# Substitutions in a minibinder directed at a Chitinophagaceae response regulator receiver domain

Target, a response regulator receiver domain-containing protein from Chitinophagaceae: MEQPIKVLAIGRNEEIMTVLHRLLNAKEQRTGVTVTTDAEAVAACQQETFDIILFCAGVTPQEAAALTAKLRALQPRAVITRHFGGGSGLLENEIQNALAQRQ

Starting binder, 84 residues: QSIFERFLRLARKNAEEIAPEFKADEETAELIFEFLVDPAVGFAKQIEKYEKKVGEELSEEELEKQFKEIISEEKKDLKEIIRR

Predicted complex (target, then binder):
Amino acid sequence: MEQPIKVLAIGRNEEIMTVLHRLLNAKEQRTGVTVTTDAEAVAACQQETFDIILFCAGVTPQEAAALTAKLRALQPRAVITRHFGGGSGLLENEIQNALAQRQ
Amino acid sequence: QSIFERFLRLARKNAEEIAPEFKADEETAELIFEFLVDPAVGFAKQIEKYEKKVGEELSEEELEKQFKEIISEEKKDLKEIIRR
Repeated sequence: MEQPIKVLAIGRNEEIMTVLHRLLNAKEQRTGVTVTTDAEAVAACQQETFDIILFCAGVTPQEAAALTAKLRALQPRAVITRHFGGGSGLLENEIQNALAQRQ
Repeated sequence: QSIFERFLRLARKNAEEIAPEFKADEETAELIFEFLVDPAVGFAKQIEKYEKKVGEELSEEELEKQFKEIISEEKKDLKEIIRR
């Protein structure tokens, strides 16, 4: 695996998502795409493959459930999970747990 | 008391301690919640899964230490947003 881990983060608050974008891209072996709308999330999943998809602050459980149905069709191998908090405190643990589920 | 309730209480205490450093408005309150309270839910879920998988409970001291480290990181990230 010499390819970076690809993460899509889906949220609503632009300032929170800007922080997450920097944090996701701070590691050499990882790249992150951040979006703030369902349409952008779908478009991103049509353009590239992701290993992990994170639902972030501002996405309600109902919105996440509805969008997950669409995203699983586009990204059958991606692990879809939630990011808790706004920043870095749990992010790395959440990513490591998701990577463990890929296998 | 459940592990979720314990960490939610600690998270509220941290939010109350830091709230005076920031403007008292609705947008700031939402950011404080997302950075300082919501992680308690995430941490509790991670610990429940870990303890179930390994069949072993972490000590209260270790749990509190790890949670304080999580909150310290969240506080730094929050302050970067709000200082602008």

The target site centred on a glycine-rich loop running from His83 to Leu90. It was flanked by Arg82 on a strand, Asn13, Ala57 and Gly58 in other loops, and helical patches around Ile16 and Asn93. The binder faced it with helices 2 and 3.

All structures and binding outcomes were computed, and none was measured. Each round modified the reference, the best design up to that point, which was retained unless a replacement is stated. Substitutions always refer to the binder.

## Round 1: p.Asp77Asn

Asp77, on helix 3, lay against target Gly87 and hydrogen-bonded to the backbone and side chain of Ser88. With p.Asp77Asn, the predicted grip on the target loosened greatly. No reliable binding arrangement emerged. Asparagine has a similar shape but no charge, suggesting that the loop favoured a carboxylate as its hydrogen-bond acceptor.

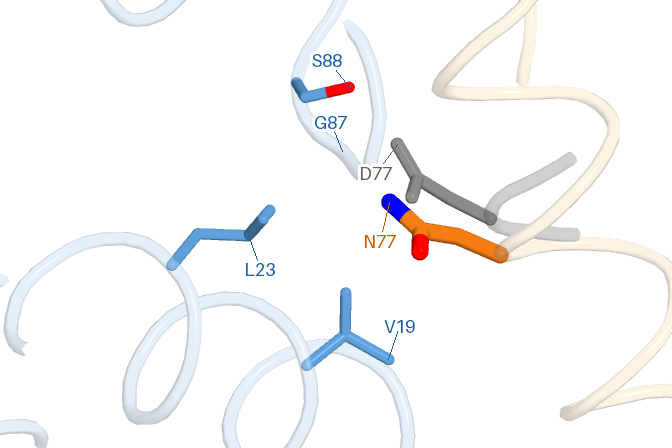
p.Asp77Asn laid onto the reference pose near target Val19, Leu23, Gly87 and Ser88, with the old side chain gray, the new one orange and target residues blue. Each close-up shows one of several predicted models, with close polar atoms joined by dashes; the discussion ignores those that don't recur across predictions.

## Round 2: p.Phe35His

Phe35, on helix 2, rested against target Ile16 and Gly86. The substitution p.Phe35His weakened predicted affinity. The binder adopted a different pose, in which His35 made no consistent target contact. The smaller, more polar ring probably suited this nonpolar surface less well.

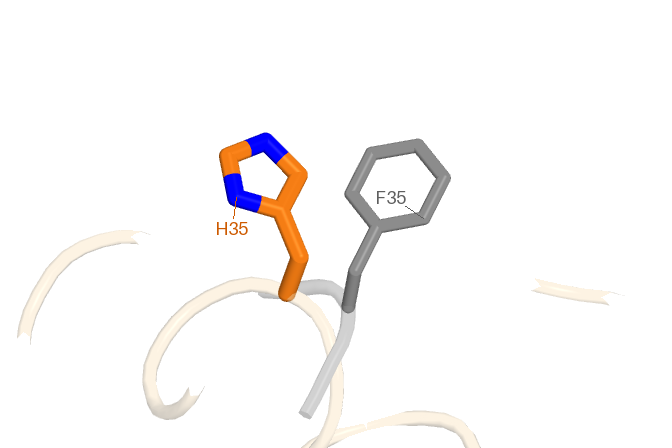
p.Phe35His, with the old binder laid onto the new pose and no target residue near enough to draw.

## Round 3: p.Glu34Arg

Glu34, on helix 2, touched target Ala57 and formed a backbone-to-backbone hydrogen bond with Gly86. Modelling suggested that, upon p.Glu34Arg, the binder roughly retained its affinity. Arg34 kept these contacts and also reached Ile16, while binder Asp38 shifted its packing from target Phe84 to Gly85. The charge reversal was probably tolerated because the hydrogen bond involved only the main chain.

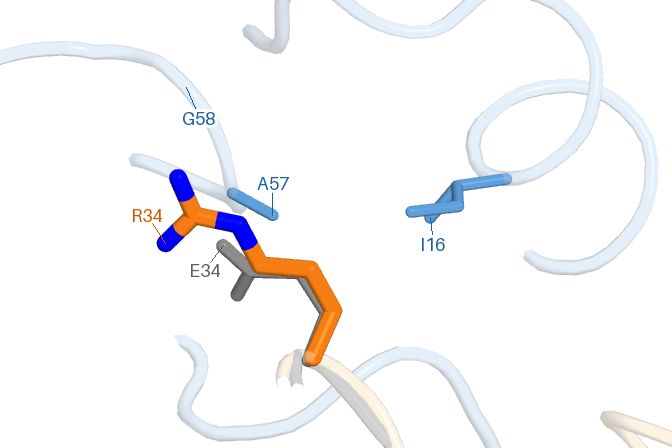
p.Glu34Arg beside target Ile16, Ala57 and Gly58.

## Round 4: p.Glu34Asp and p.Glu74Ala

Glu34 adjoined target Ala57 and Gly86, while Glu74, on helix 3, hydrogen-bonded to the target backbone from Gly86 through Gly89. The pair was flagged for a large predicted affinity loss, and the binder could not be placed with confidence. Alanine cannot supply the side-chain hydrogen bonds of Glu74, a plausible cause, although shortening residue 34 may also have mattered.

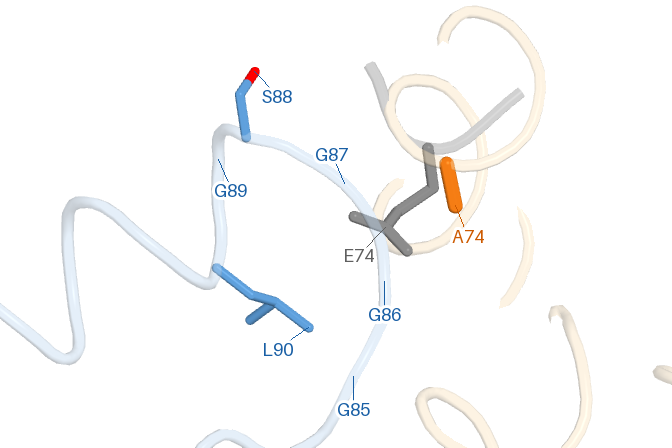
p.Glu74Ala beside the target loop from Gly85 to Leu90.

## Round 5: p.Leu31Phe and p.Ile81Gln

Leu31, on helix 2, touched target Ile16, and Ile81, on helix 3, touched Glu15, Ile16 and Val19. The variant showed a large loss in computed affinity. Its position on the target was uncertain. Added bulk at 31 or added polarity at 81 could each have disturbed this largely hydrophobic patch.

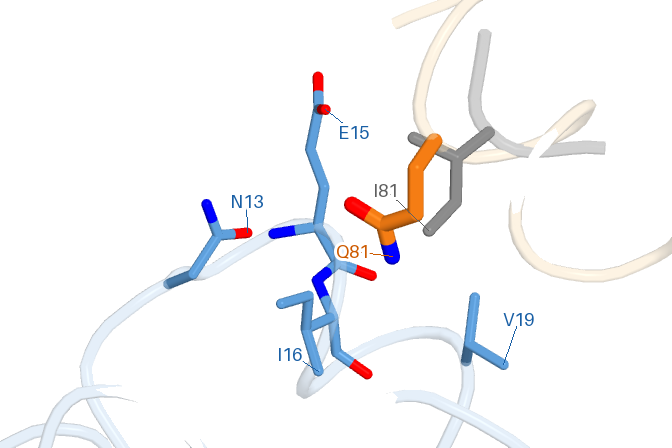
p.Ile81Gln laid onto the reference pose near target Asn13, Glu15, Ile16 and Val19.

## Round 6: p.Glu34Phe and p.Glu73Asp

Glu34 contacted target Ala57 and Gly86, whereas Glu73, on helix 3, only grazed Ser88 and Gly89. The pair was predicted to make little difference. Phe34 preserved the existing contacts and added Ile16, while Asp73 remained peripheral. The intact backbone bond to Gly86 again offered an explanation for the tolerance.

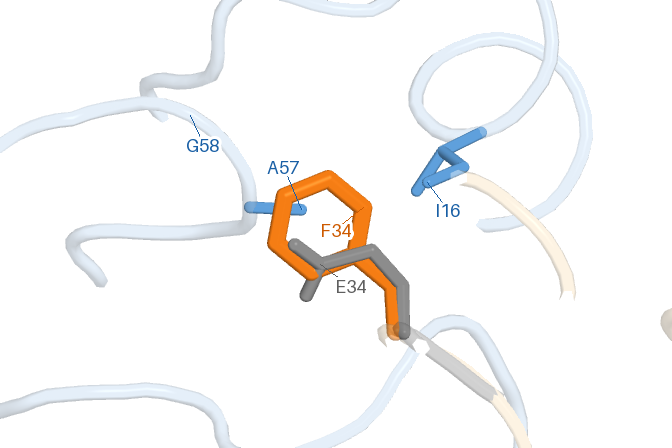
p.Glu34Phe beside target Ile16, Ala57 and Gly58.

## Round 7: p.Phe35Trp and p.Glu74Ile

Phe35 lay against target Ile16 and Gly86, and Glu74 bonded to the backbone of the glycine-rich loop. With both replaced, the modelled hold on the target slackened sharply. No dependable complex was obtained. Isoleucine, like alanine, offers the loop no polar side chain, but crowding by tryptophan could not be excluded.

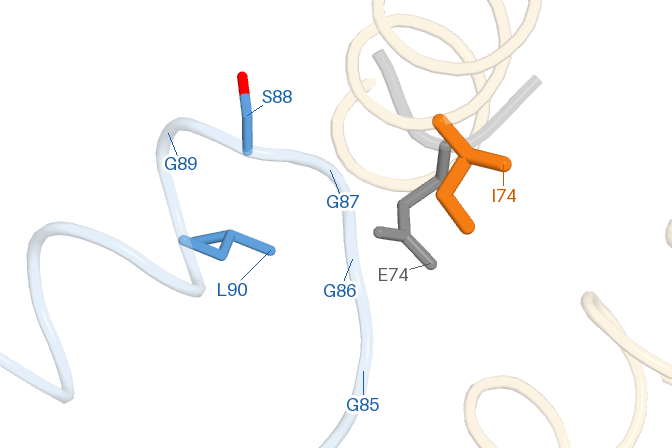
p.Glu74Ile beside target residues Gly85 to Leu90.

## Round 8: p.Leu31Arg and p.Pro39Ser

Leu31 touched target Ile16, and Pro39, on helix 2, sat against Gly85. These substitutions greatly weakened predicted affinity and left the binding geometry unresolved. Both made a nonpolar contact residue polar, and removing proline may also have altered the local helix shape. Their effects were not separated.

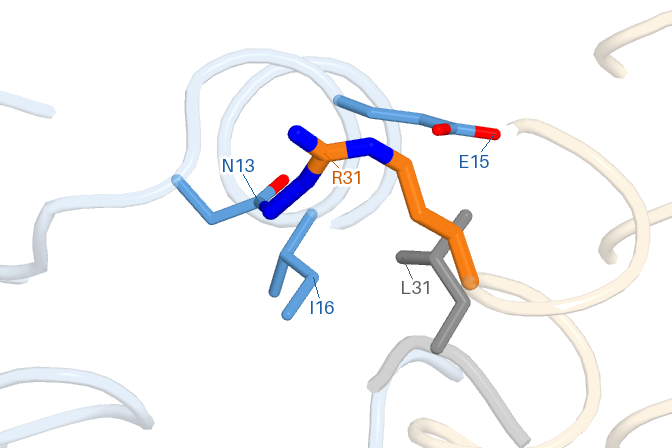
p.Leu31Arg near target Asn13, Glu15 and Ile16.

## Round 9: p.Glu34Phe and p.Gln46Lys

Glu34 bordered target Ala57 and Gly86, while Gln46, on helix 2, hydrogen-bonded to Asn93. Modelling suggested that the binder lost much of its affinity, and gave no trustworthy pose. Since Phe34 had been tolerated in round 6, suspicion fell on Lys46, which cannot both donate and accept hydrogen bonds as an amide does. It was not tested alone, however.

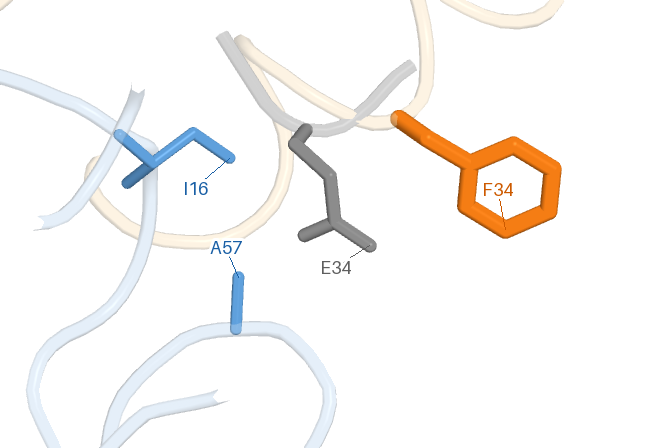
p.Glu34Phe laid onto the reference pose near target Ile16 and Ala57.

## Round 10: p.Val41Glu and p.Glu73Ala

Val41, on helix 2, touched target Phe84, and Glu73 lay at the margin of Ser88 and Gly89. The pair was flagged for a large predicted affinity gain and became the reference. Glu41 kept the Phe84 contact and added a salt bridge to Arg82, while Ala73 stayed marginal. The new charge pair was an attractive explanation, but removing a negative charge near binder Glu74 and Asp77 may also have helped.

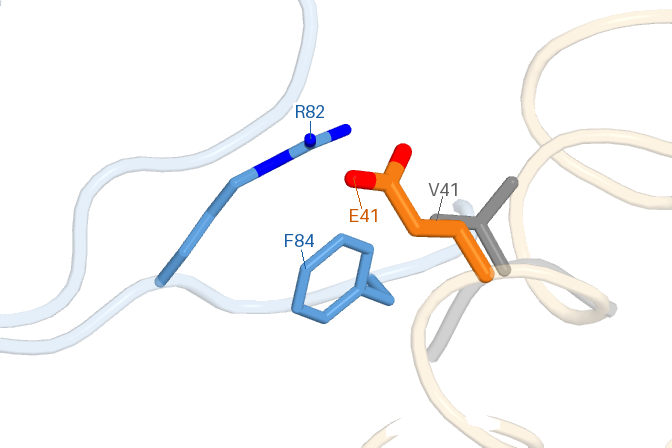
p.Val41Glu beside target Arg82 and Phe84.

## Round 11: p.Pro39Ile and p.Ala73Leu

Pro39 met target Gly85, and the newly introduced Ala73 only brushed Ser88 and Gly89. Against the updated reference, the variant showed a large loss in computed affinity. It had no well-defined placement. Either larger side chain might have hindered close approach to the loop, or the helix may have depended on proline for its shape.

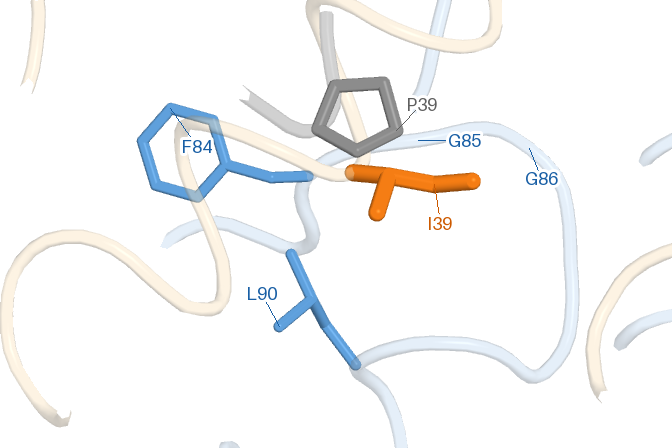
p.Pro39Ile laid onto the reference pose near target Phe84, Gly85, Gly86 and Leu90.

## Round 12: p.Glu34Met and p.Phe35Met

Glu34 and Phe35 together covered target Ala57, Ile16 and Gly86. The double substitution was predicted to be a major setback, with no credible docked structure. Given the earlier tolerance at 34, loss of the flat, rigid Phe35 ring seemed the likelier cause, though this was not isolated.

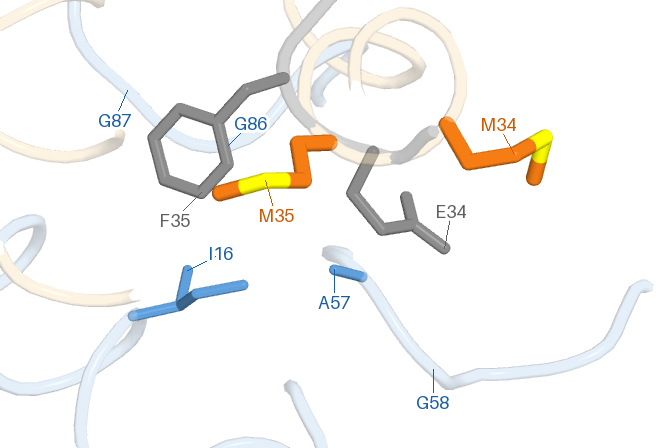
p.Glu34Met and p.Phe35Met laid onto the reference pose near target Ile16, Ala57, Gly58, Gly86 and Gly87.

## Round 13: p.Asp38Pro

Asp38, on helix 2, formed a salt bridge with target Arg82 and a hydrogen bond to the Gly85 backbone. With p.Asp38Pro, the predicted grip loosened markedly. Pro38 merely skimmed Phe84 and Gly85, and the backbone bond between binder Glu34 and target Gly86 disappeared. Besides removing the carboxylate, a proline next to Pro39 probably distorted the helix.

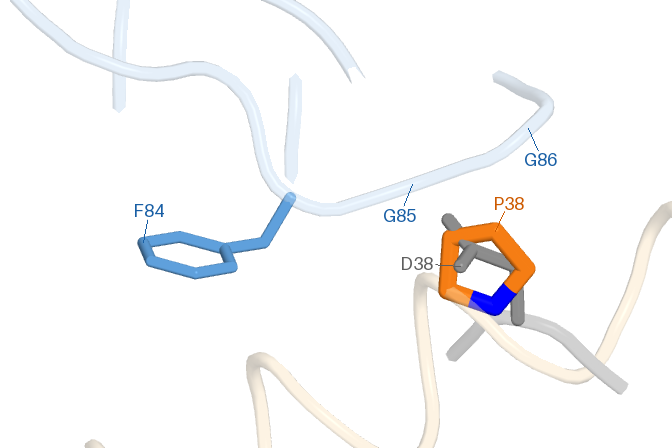
p.Asp38Pro, with the old binder laid onto the new pose, near target Phe84, Gly85 and Gly86.

## Round 14: p.Phe35Leu and p.Glu80Arg

Phe35 contacted target Ile16 and Gly86, and Glu80, on helix 3, formed a salt bridge with Arg22. The pair severely weakened predicted affinity, and no pose could be assigned with confidence. Leucine may have covered the surface less fully than phenylalanine, while Arg80 may have been repelled by Arg22.

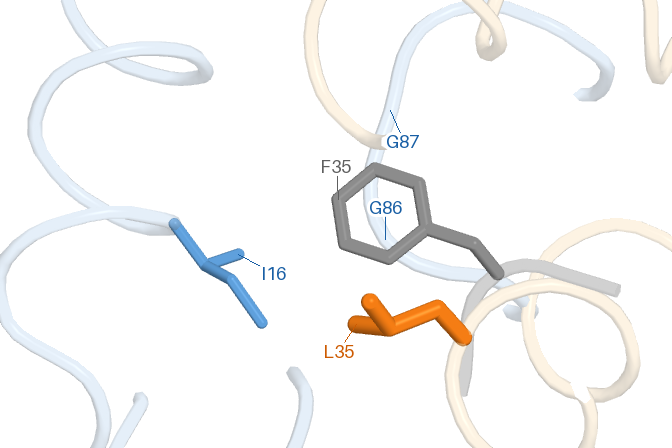
p.Phe35Leu laid onto the reference pose near target Ile16, Gly86 and Gly87.

## Round 15: p.Glu27Arg

Glu27, on helix 2, had no persistent target contact. Modelling suggested that, upon p.Glu27Arg, the binder gained affinity, and this variant became the reference. Arg27 formed a salt bridge with target Glu15. Binder Glu30 also gained a hydrogen bond to target Asn13, while the Glu80 bridge to Arg22 was lost. Replacing a like charge near Glu15 with a complementary one probably accounted for the benefit.

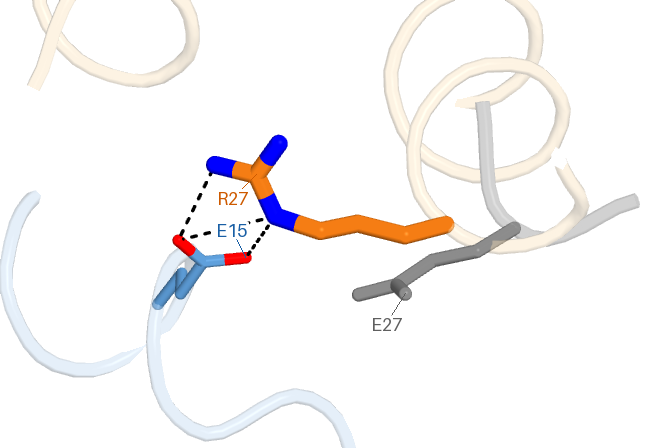
p.Glu27Arg beside target Glu15.

## Round 16: p.Glu34Phe and p.Ile81Lys

In the new reference, Glu34 contacted target Ile16, Ala57 and Gly86, and Ile81 touched Glu15 and Val19. The pair was flagged for a large predicted affinity loss, with the binding mode undetermined. Phe34 had been tolerated in an earlier background, so a charged lysine against hydrophobic Val19 was the more probable, though unproven, cause.

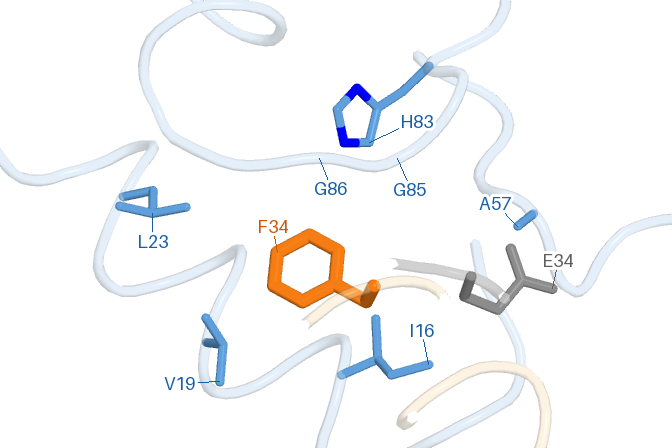
p.Glu34Phe with target Ile16, Val19, Leu23, Ala57, His83, Gly85 and Gly86.

## Round 17: p.Leu31Tyr

Leu31 rested against target Ile16. The p.Leu31Tyr variant showed a large loss in computed affinity. Yet Tyr31 still touched Ile16 and added a hydrogen bond to Glu15. Other contacts were gained, including the bridge from binder Glu80 to target Arg22, although binder Gln46 no longer packed against target Asn93. The contacts did not explain the decline, but every variant with a larger residue at 31 had fared poorly, hinting at limited room.

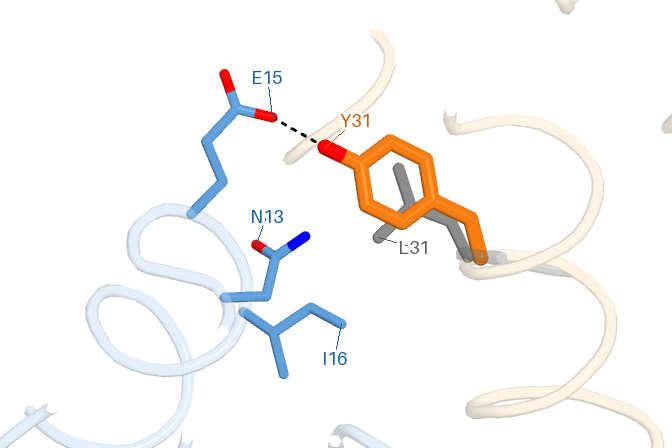
p.Leu31Tyr near target Asn13, Glu15 and Ile16.

## Round 18: p.Pro39Leu and p.Gln46Met

Pro39 touched target Gly85, and Gln46 lay against and hydrogen-bonded to Asn93. The pair was predicted to be a substantial setback. Both new residues kept their neighbours and reached Leu90, but the Asn93 hydrogen bond was gone. At the other end, binder Glu30 lost target Asn13, and Leu31 and Glu34 lost Ile16, while Glu80 and Ile81 gained contacts. This suggested that the binder had tilted unfavourably, with neither substitution identifiable as the cause.

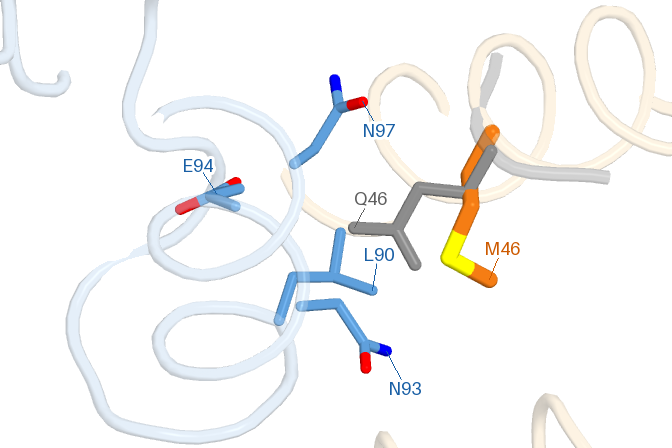
p.Gln46Met near target Leu90, Asn93, Glu94 and Asn97.

## Final design and the requirements of the target

The best design came from round 15 and carried p.Glu27Arg, p.Val41Glu and p.Glu73Ala. Its interface was modelled with confidence, and its predicted binding far exceeded that of the starting binder.

Final sequence: QSIFERFLRLARKNAEEIAPEFKADERTAELIFEFLVDPAEGFAKQIEKYEKKVGEELSEEELEKQFKEIISAEKKDLKEIIRR

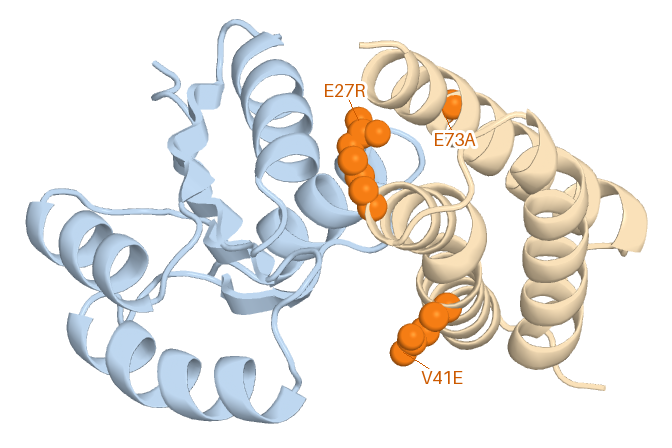
The final complex, with the target pale blue, the binder pale orange and side chains differing from the start as orange spheres.

The predictions favoured binder carboxylates along the target's glycine-rich loop: Asp38 at Gly85 and Arg82, Glu74 along Gly86 to Gly89, and Asp77 at Ser88. They also favoured Arg27 opposite target Glu15, and Glu41 together with Ala73. In the final model Glu41 touched Phe84 without its earlier bridge to Arg82, so that bridge remained a tentative explanation.

Around target Ile16 and Val19, the models preferred Leu31, aromatic Phe35 and hydrophobic Ile81. Pro39 against Gly85 and the Gln46 amide at Asn93 also appeared worth keeping. The evidence for positions 39, 46, 74 and 81 came only from paired substitutions. Position 34 accepted arginine or phenylalanine where its backbone bond to Gly86 survived.

The predictions argued against removing the loop-facing acids, placing proline at 38, enlarging residue 31 or making the hydrophobic contacts polar. Additional contacts alone did not ensure better predicted binding.